# Side-chain swaps in a minibinder against a peptidase MA-like domain

The target was a peptidase MA-like domain-containing protein from Betaproteobacteria, and the binder an 87-residue minibinder.

Target sequence: MIYATRPFGEPKAKPVLVYFSRPDGFGPFKLNAFGSTQFIGPRTCVMIGPAGQSIDVVAHELMHAEIHERAGFWSRFVKIPTWFDEGLAMQVDFRPKYLLAAEDAHGLDEVRHLTSFSSFFSGGEQVIISHYAKARVLVANWVERVGKASVYQQLHQLRDGQSFAEAIE

Starting binder: GVPFHDFVVPDPKDPKKKVVVRQPVLPDNPEDPKEADDYEEALLEAIKKLGGLDAFTAAFAGEPGFTPPAPDEKAAVEAMLDKLDKR

Predicted starting complex, target first:
């Protein structure tokens, strides 16, 4: 199956891409076995571990870098809630454990309260999987509403003095 | 603790000189969610240590992809810095 890795147009971000074979720390970075996007001021570094060498994980991390590129460092720091950041990255990540069955698609609005990084990533593995899955659906609904071709333009509008609510309706 | 990365940037007091500025590193899926809270504080402390938001902005003006904060972003960061000082 061929995944769409450019659902919103040509990527603009050019993160430093690092592959590593061990899950141990690497210099000043804390790493996991899958992958992470490290935000270092205006720079991004995508790190892919031995368990993360899949299209889903790589695309997920590259989307974080693209969000950073389009919204900019300051808007990402002060305006973008974590649920939206992760939910948008999930638009290109199709790992089965994050795909909600229709009968489980409830309580979606509660995810909108997970604005901080610590709130989104709390509650243990199964709760975090649920956060990802619900955020994925919420952002997919937003993408459908604004159109795929407009997604990056909407992120850029955060730089123009708009709140998250004003720019991302 | 929070991992850091060192930047070599122009000294805001003397642009002909270089200064090392440590910035915290935020992974997008940390093992401990407390690290994200520590990141925010560490970034605000780095801004403060360099001399405030204007000094921080000037020091990183030469970094590719860096832009100054918009007025509302600046106001938000200043409010966060004020909260940190009052803790």
């Amino acid at each position: 199956m061929i995944y769409a890795t450019r659902p919103f147009g040509e990527p603009k971000a050019k993160p430093v891409l690092v592959y590593f074979s061990r899950p141990d720390g690497f210099g000043p970075f804390k790493l996991n076995a899958f992958g992470s996007t490290q935000f270092i001021g205006p720079r991004t570094c995508v790190m892919i571990g031995p368990a993360g060498q899949s299209i889903d994980v790589v695309a997920h991390e590259l989307m974080h870098a693209e969000i950073h590129e389009r919204a900019g460092f300051w808007s990402r720091f002060v305006k973008i809630p974590t649920w939206f950041d992760e939910g948008l990255a999930m638009q290109v990540d199709f790992r089965p454990k994050y795909l909600l069955a229709a009968e489980d698609a409830h309580g979606l609005d509660e995810v909108r309260h997970l604005t901080s990084f610590s709130s989104f990533f709390s509650g243990g593995e199964q709760v975090i999987i649920s956060h990802y899955a619900k955020a994925r659906v919420l952002v997919a609904n937003w993408v459908e509403r604004v159109g795929k071709a407009s997604v990056y333009q909407q992120l850029h509008q955060l730089r123009d003095g708009q709140s998250f609510a004003e720019a991302i309706e | 603790g929070v991992p850091f990365h060192d930047f070599v940037v122009p000294d805001p007091k003397d642009p002909k000189k270089k200064v090392v500025v440590r910035q915290p590193v935020l992974p997008d899926n940390p093992e401990d969610p407390k690290e994200a809270d520590d990141y925010e504080e560490a970034l605000l402390e780095a801004i403060k240590k360099l001399g405030g938001l204007d000094a921080f902005t000037a020091a990183f003006a030469g970094e590719p992809g860096f832009t100054p904060p918009a007025p509302d972003e600046k106001a938000a960061v200043e409010a966060m810095l004020d909260k940190l000082d009052k803790r």

The target's site included a strand from Gly35 to Ile40, nearby Glu61 and His64, and a helical stretch bearing Phe73, Trp74 and Phe77 alongside polar Ser75 and Lys79. A binder loop followed the strand, while binder helices surrounded the aromatic rings. All structures and binding effects described here were computed, not observed. Every swap refers to a binder residue, and each variant was built on and compared with the current lead, initially the starting design.

## Glu73→Lys

Glu73→Lys was predicted to bind far worse. The glutamate had hydrogen-bonded to target Ser75 and rested against Trp74 and Val78, whereas the variant had no reliable placement. Reversing the charge probably removed a hydrogen-bond acceptor and introduced repulsion from target Lys79.

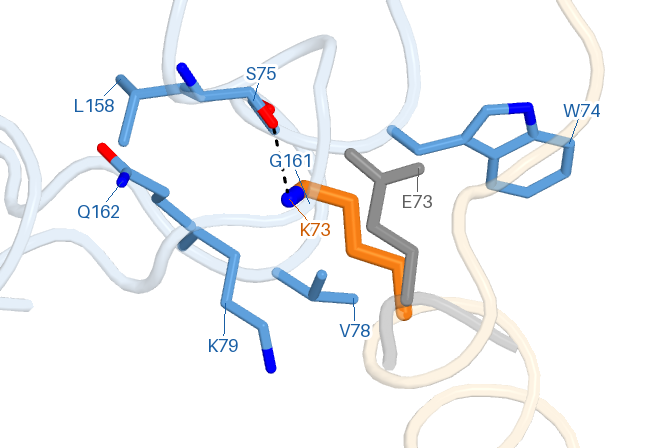
Glu73→Lys (old side chain gray, new orange) near target Trp74, Ser75, Val78 and Lys79 (blue). These views use one predicted model apiece and draw its polar contacts as dashes; the discussion ignores those that don't recur across predictions.

## Leu53→Ile and Thr67→Leu

With Leu53→Ile and Thr67→Leu, the design was predicted to bind better and became the current lead. Isoleucine preserved a hydrophobic contact with target Trp74. Position 67 traded its backbone hydrogen bond to Trp74 for contact with target Gly72 and Arg159. Binder Gln23 and Leu26 also gained hydrogen bonds to the target strand, so the cause remained open.

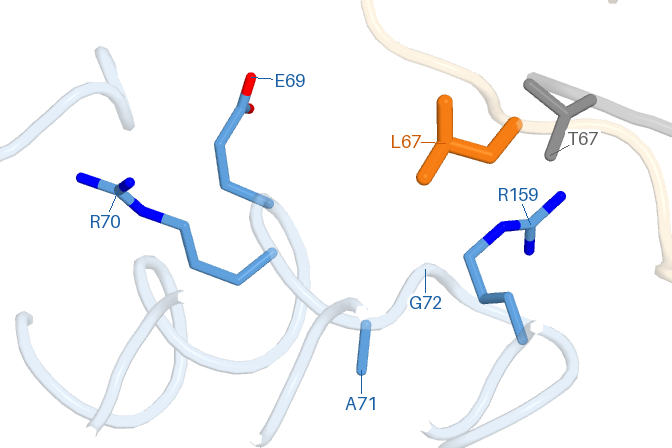
Thr67→Leu beside target Gly72 and Arg159.

## Pro27→Gly and Asp28→Ser

Pairing Pro27→Gly with Asp28→Ser gave a variant predicted to bind worse. Glycine largely gave up proline's contact with target Phe117. Residue 28 left target Asn32 and Ser36 to hydrogen-bond with Gly35, Glu61 and Tyr132. The binder shifted and its Gln23 lost its bonds to the target backbone, which may have outweighed the gains.

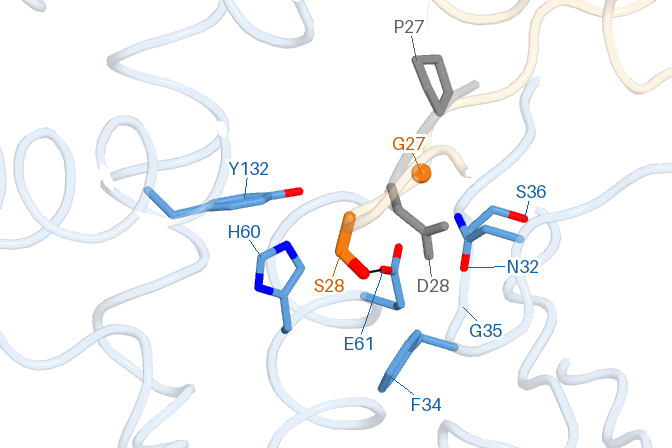
Pro27→Gly and Asp28→Ser near target Asn32, Gly35, Glu61 and Tyr132, with the old binder overlaid on the new pose.

## Asp28→Ser, Glu31→Pro and Leu67→Thr

Asp28→Ser, Glu31→Pro and Leu67→Thr together were predicted to bind better, and all were carried forward. Serine, replacing aspartate's bonds to target Asn32 and Ser36, paired with the Thr37 backbone and hydrogen-bonded to Glu61. A neutral hydroxyl plausibly suited that acidic neighbor better than a carboxylate. Pro31 reached target Lys30, where glutamate had made no lasting contact, and Thr67 recovered the backbone bond to target Trp74. No swap could be credited alone.

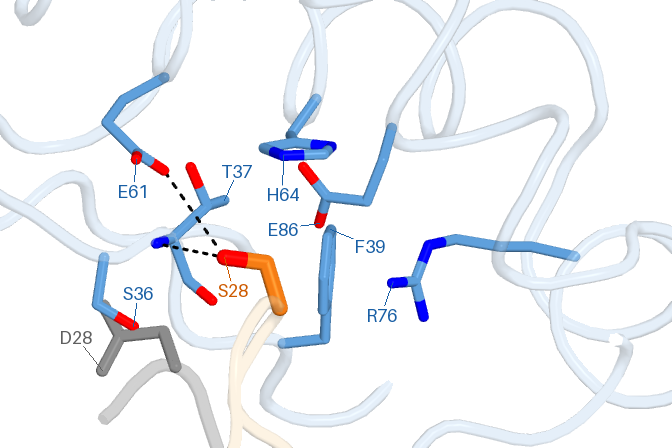
Asp28→Ser near target Thr37, Phe39, Glu61 and His64, with the old binder overlaid on the new pose.

## Glu73→Phe and Met80→Leu

The variant carrying Glu73→Phe and Met80→Leu was predicted to bind far worse and could not be placed with confidence. Glu73 had bonded to target Ser75 and formed a salt bridge with Lys79, neither possible for a phenyl ring. Met80 had touched target Phe77, so its replacement may also have contributed.

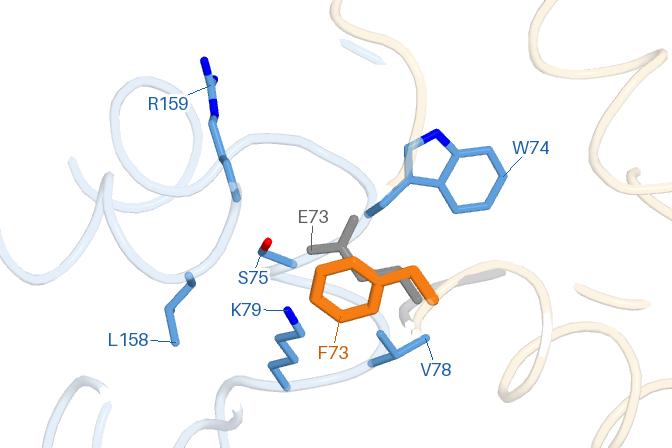
Glu73→Phe near target Trp74, Ser75 and Lys79, with the variant overlaid on the earlier pose.

## Val25→Ile

Val25→Ile was predicted to bind worse. Both side chains lay against target Phe29, Gln38 and Ile40, so the contacts did not explain the loss. The extra carbon may have crowded a snug space.

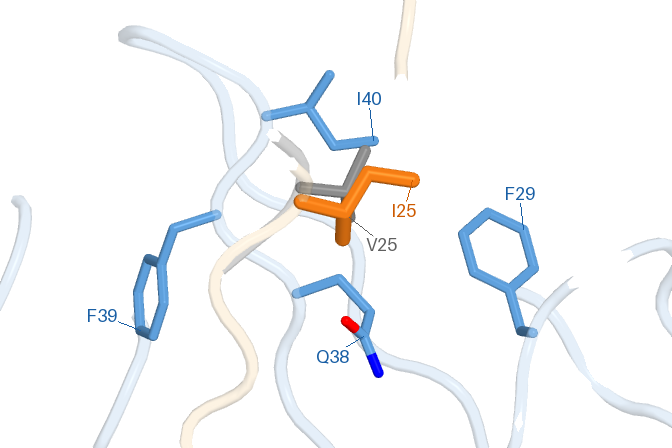
Val25→Ile among target Phe29, Gln38 and Ile40.

## Gln23→Leu

Gln23→Leu, predicted to bind better, became the current lead. Glutamine had hydrogen-bonded to the backbone of target Gly41, which leucine only grazed. No new contact accounted for the improvement.

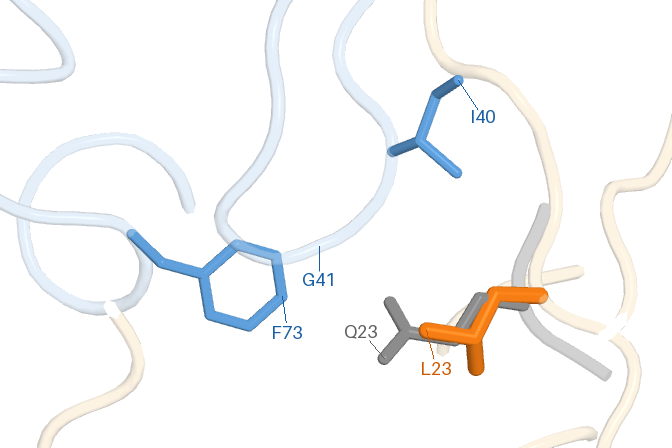
Gln23→Leu beside target Ile40 and Gly41.

## His5→Phe and Pro27→Gly

A design with His5→Phe and Pro27→Gly was predicted to bind better, and both swaps were kept. Phenylalanine lost histidine's hydrogen bond to target Arg43 but still covered Ile40, perhaps a better partner for a nonpolar ring. Glycine loosened the contact with target Phe117, while binder Pro33 gained a backbone bond to target Ser118. Gly27 had also appeared in an unfavorable pair, so its own effect stayed uncertain.

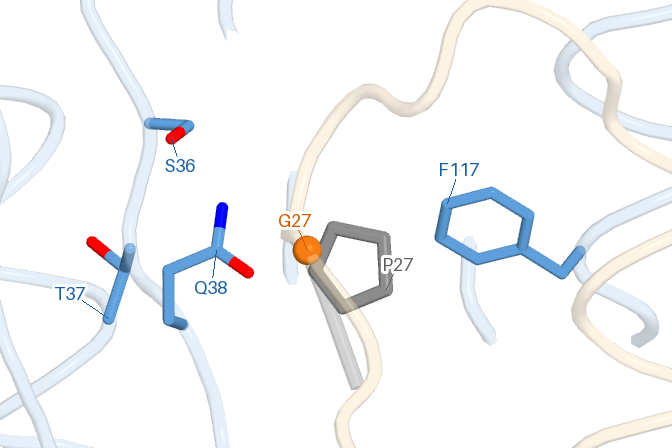
Pro27→Gly near target Thr37, Gln38 and Phe117.

## Ser28→Ala, Glu35→Tyr and Asp72→Glu

Combining Ser28→Ala, Glu35→Tyr and Asp72→Glu produced a design predicted to bind far worse. Alanine kept the backbone pairing with target Thr37 but lacked the hydroxyl that had bonded to Glu61. Tyrosine forfeited the salt bridge to target Lys30 and found no stable partner. Glu72 preserved the bridge to target Lys79, making the first two swaps the likelier causes.

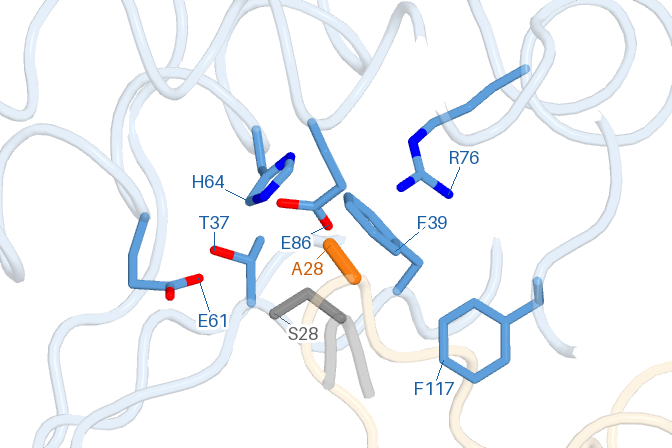
Ser28→Ala near target Thr37, Phe39, Glu61 and His64.

## Phe7→Leu, Pro69→Met and Asp72→Trp

Phe7→Leu, Pro69→Met and Asp72→Trp were jointly predicted to bind far worse. Leucine lost the ring's hold on target Ile40, Pro42 and Arg43, and residue 69 moved from target Trp74 to Phe73. Tryptophan bonded to the backbone of target Arg159 but sacrificed the Lys79 salt bridge. The binder shifted, and its Ser28 parted from target Glu61, suggesting widespread disruption.

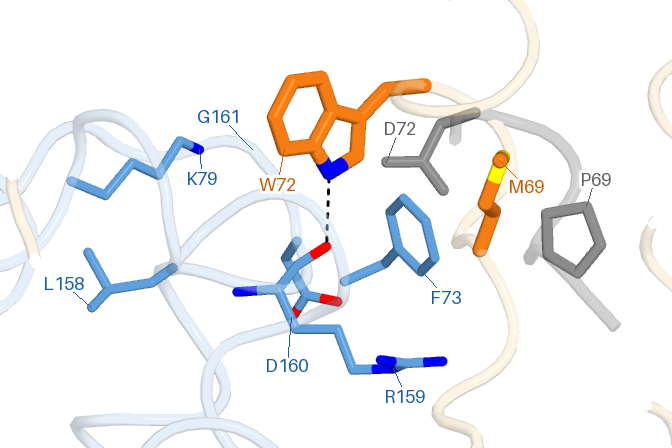
Pro69→Met and Asp72→Trp near target Phe73, Lys79 and Arg159, with the old binder overlaid on the new pose.

## Phe56→Ala

After Phe56→Ala, the design was predicted to bind worse. The ring had leaned on target Trp74, which alanine scarcely reached, and binder Thr67 lost its backbone bond to that tryptophan. The smaller side chain probably left the indole less well enclosed.

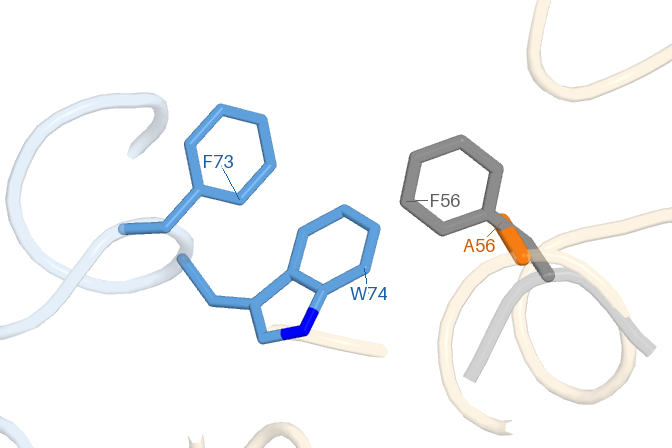
Phe56→Ala beside target Phe73 and Trp74.

## Val25→His, Ile53→Met and Glu73→Met

The combination of Val25→His, Ile53→Met and Glu73→Met was predicted to bind far worse. Histidine hydrogen-bonded to target Gln38 but lost Phe29, while Met53 stayed against target Trp74. Met73 kept contact with target Trp74 and Val78 yet lost the Ser75 hydrogen bond and Lys79 salt bridge. Although not isolated here, that loss fitted the earlier signs that position 73 needed its carboxylate.

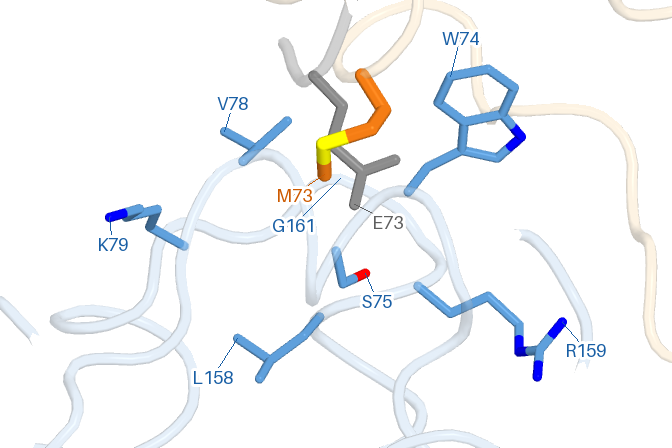
Glu73→Met near target Trp74, Ser75, Val78 and Lys79.

## Tyr39→Ile and Ala76→Met

Tyr39→Ile with Ala76→Met was predicted to bind far worse. Isoleucine no longer held target Phe77, which tyrosine had touched. Methionine extended alanine's contact with target Val78 to Lys79. Lost aromatic contact, crowding near the salt bridges, or both could have been responsible.

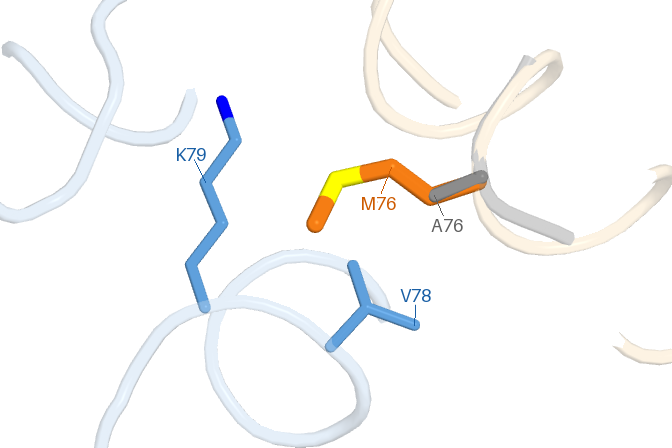
Ala76→Met beside target Val78 and Lys79.

## Pro3→Leu, Pro30→Ala and Ile53→Leu

With Pro3→Leu, Pro30→Ala and Ile53→Leu, the design was predicted to bind about as well, and the current lead stood. Leu3 retained target Pro28 and Phe29, Leu53 retained target Trp74, and Ala30 mostly withdrew from target Phe117. These positions seemed tolerant, though opposing effects could have canceled.

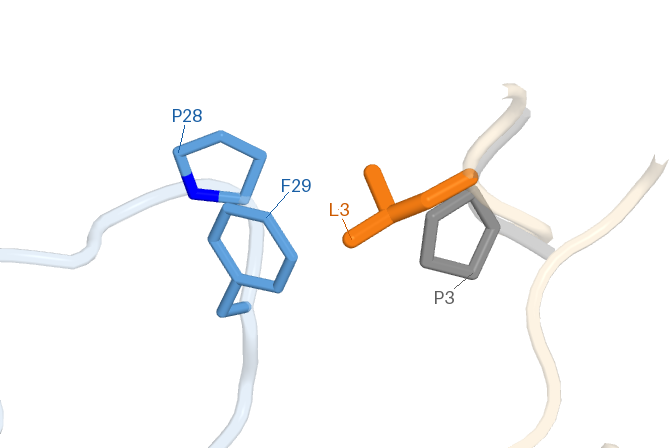
Pro3→Leu beside target Pro28 and Phe29.

## Leu43→Met

Leu43→Met left predicted binding essentially unchanged and was not adopted. Methionine met target Phe73 and Phe77 as leucine had, suggesting that either hydrophobic chain could serve between those rings.

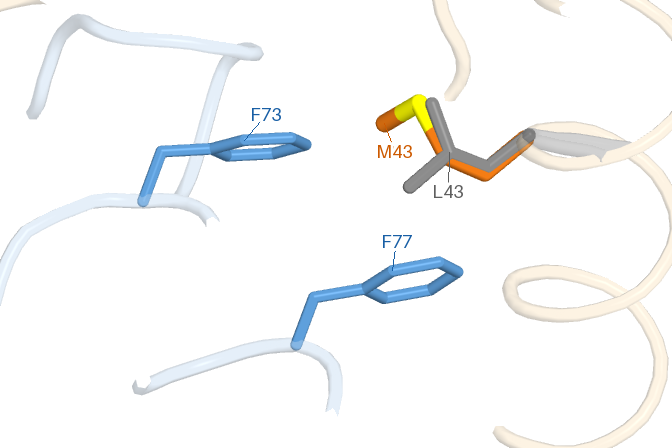
Leu43→Met against target Phe73 and Phe77.

## Gly27→Met

Gly27→Met was predicted to bind about the same, so glycine stayed. Methionine settled against target Gln38, which glycine had only brushed, while binder Glu35 lost some contact with target Lys30. Added bulk brought no evident net benefit.

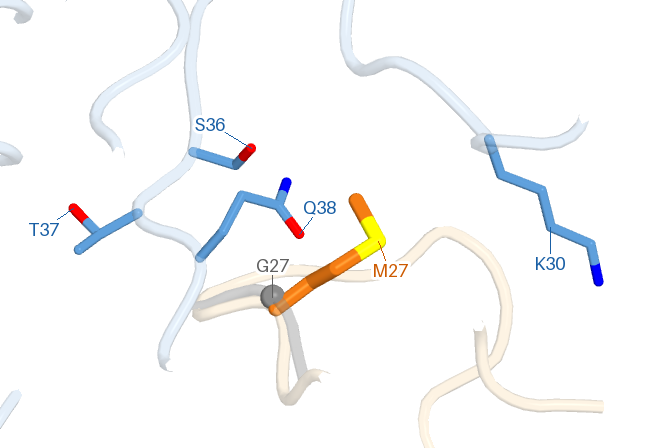
Gly27→Met near target Lys30, Thr37 and Gln38.

## The resulting design

The best design carried His5→Phe, Gln23→Leu, Pro27→Gly, Asp28→Ser, Glu31→Pro and Leu53→Ile, with Thr67 restored. It was predicted to bind far better than the start, through a confidently modelled interface.

Final binder: GVPFFDFVVPDPKDPKKKVVVRLPVLGSNPPDPKEADDYEEALLEAIKKLGGIDAFTAAFAGEPGFTPPAPDEKAAVEAMLDKLDKR

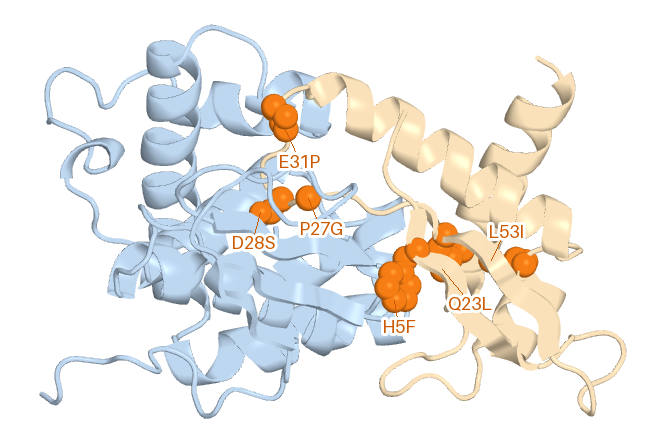
The final complex, with the target pale blue, the binder pale orange and side chains differing from the start as orange spheres.

## What this target wants

The predictions favored hydrophobic cover for the target's Phe73, Trp74 and Phe77. Binder Phe56 supplied a large ring, as did Tyr39 on less direct evidence, while positions 43 and 53 appeared to accept similar aliphatic chains. Beside that patch, they favored acids facing target Lys79: Asp72 and especially Glu73, which also bonded to target Ser75.

Along the target strand, they favored backbone pairing through binder residues 26 and 28, with a small hydroxyl at 28 for target Glu61. Compact Val25 and aromatic Phe5 and Phe7 covered target Ile40, and acidic Glu35 met target Lys30. Leucine was preferred to glutamine at binder position 23, for no evident reason.

The clearest binder changes to avoid were a positive charge at 73, trimming the ring at 56 and enlarging Val25. Combined swaps also argued against removing the acids at 35, 72 and 73, the hydroxyl at 28, or the rings at 7 and 39.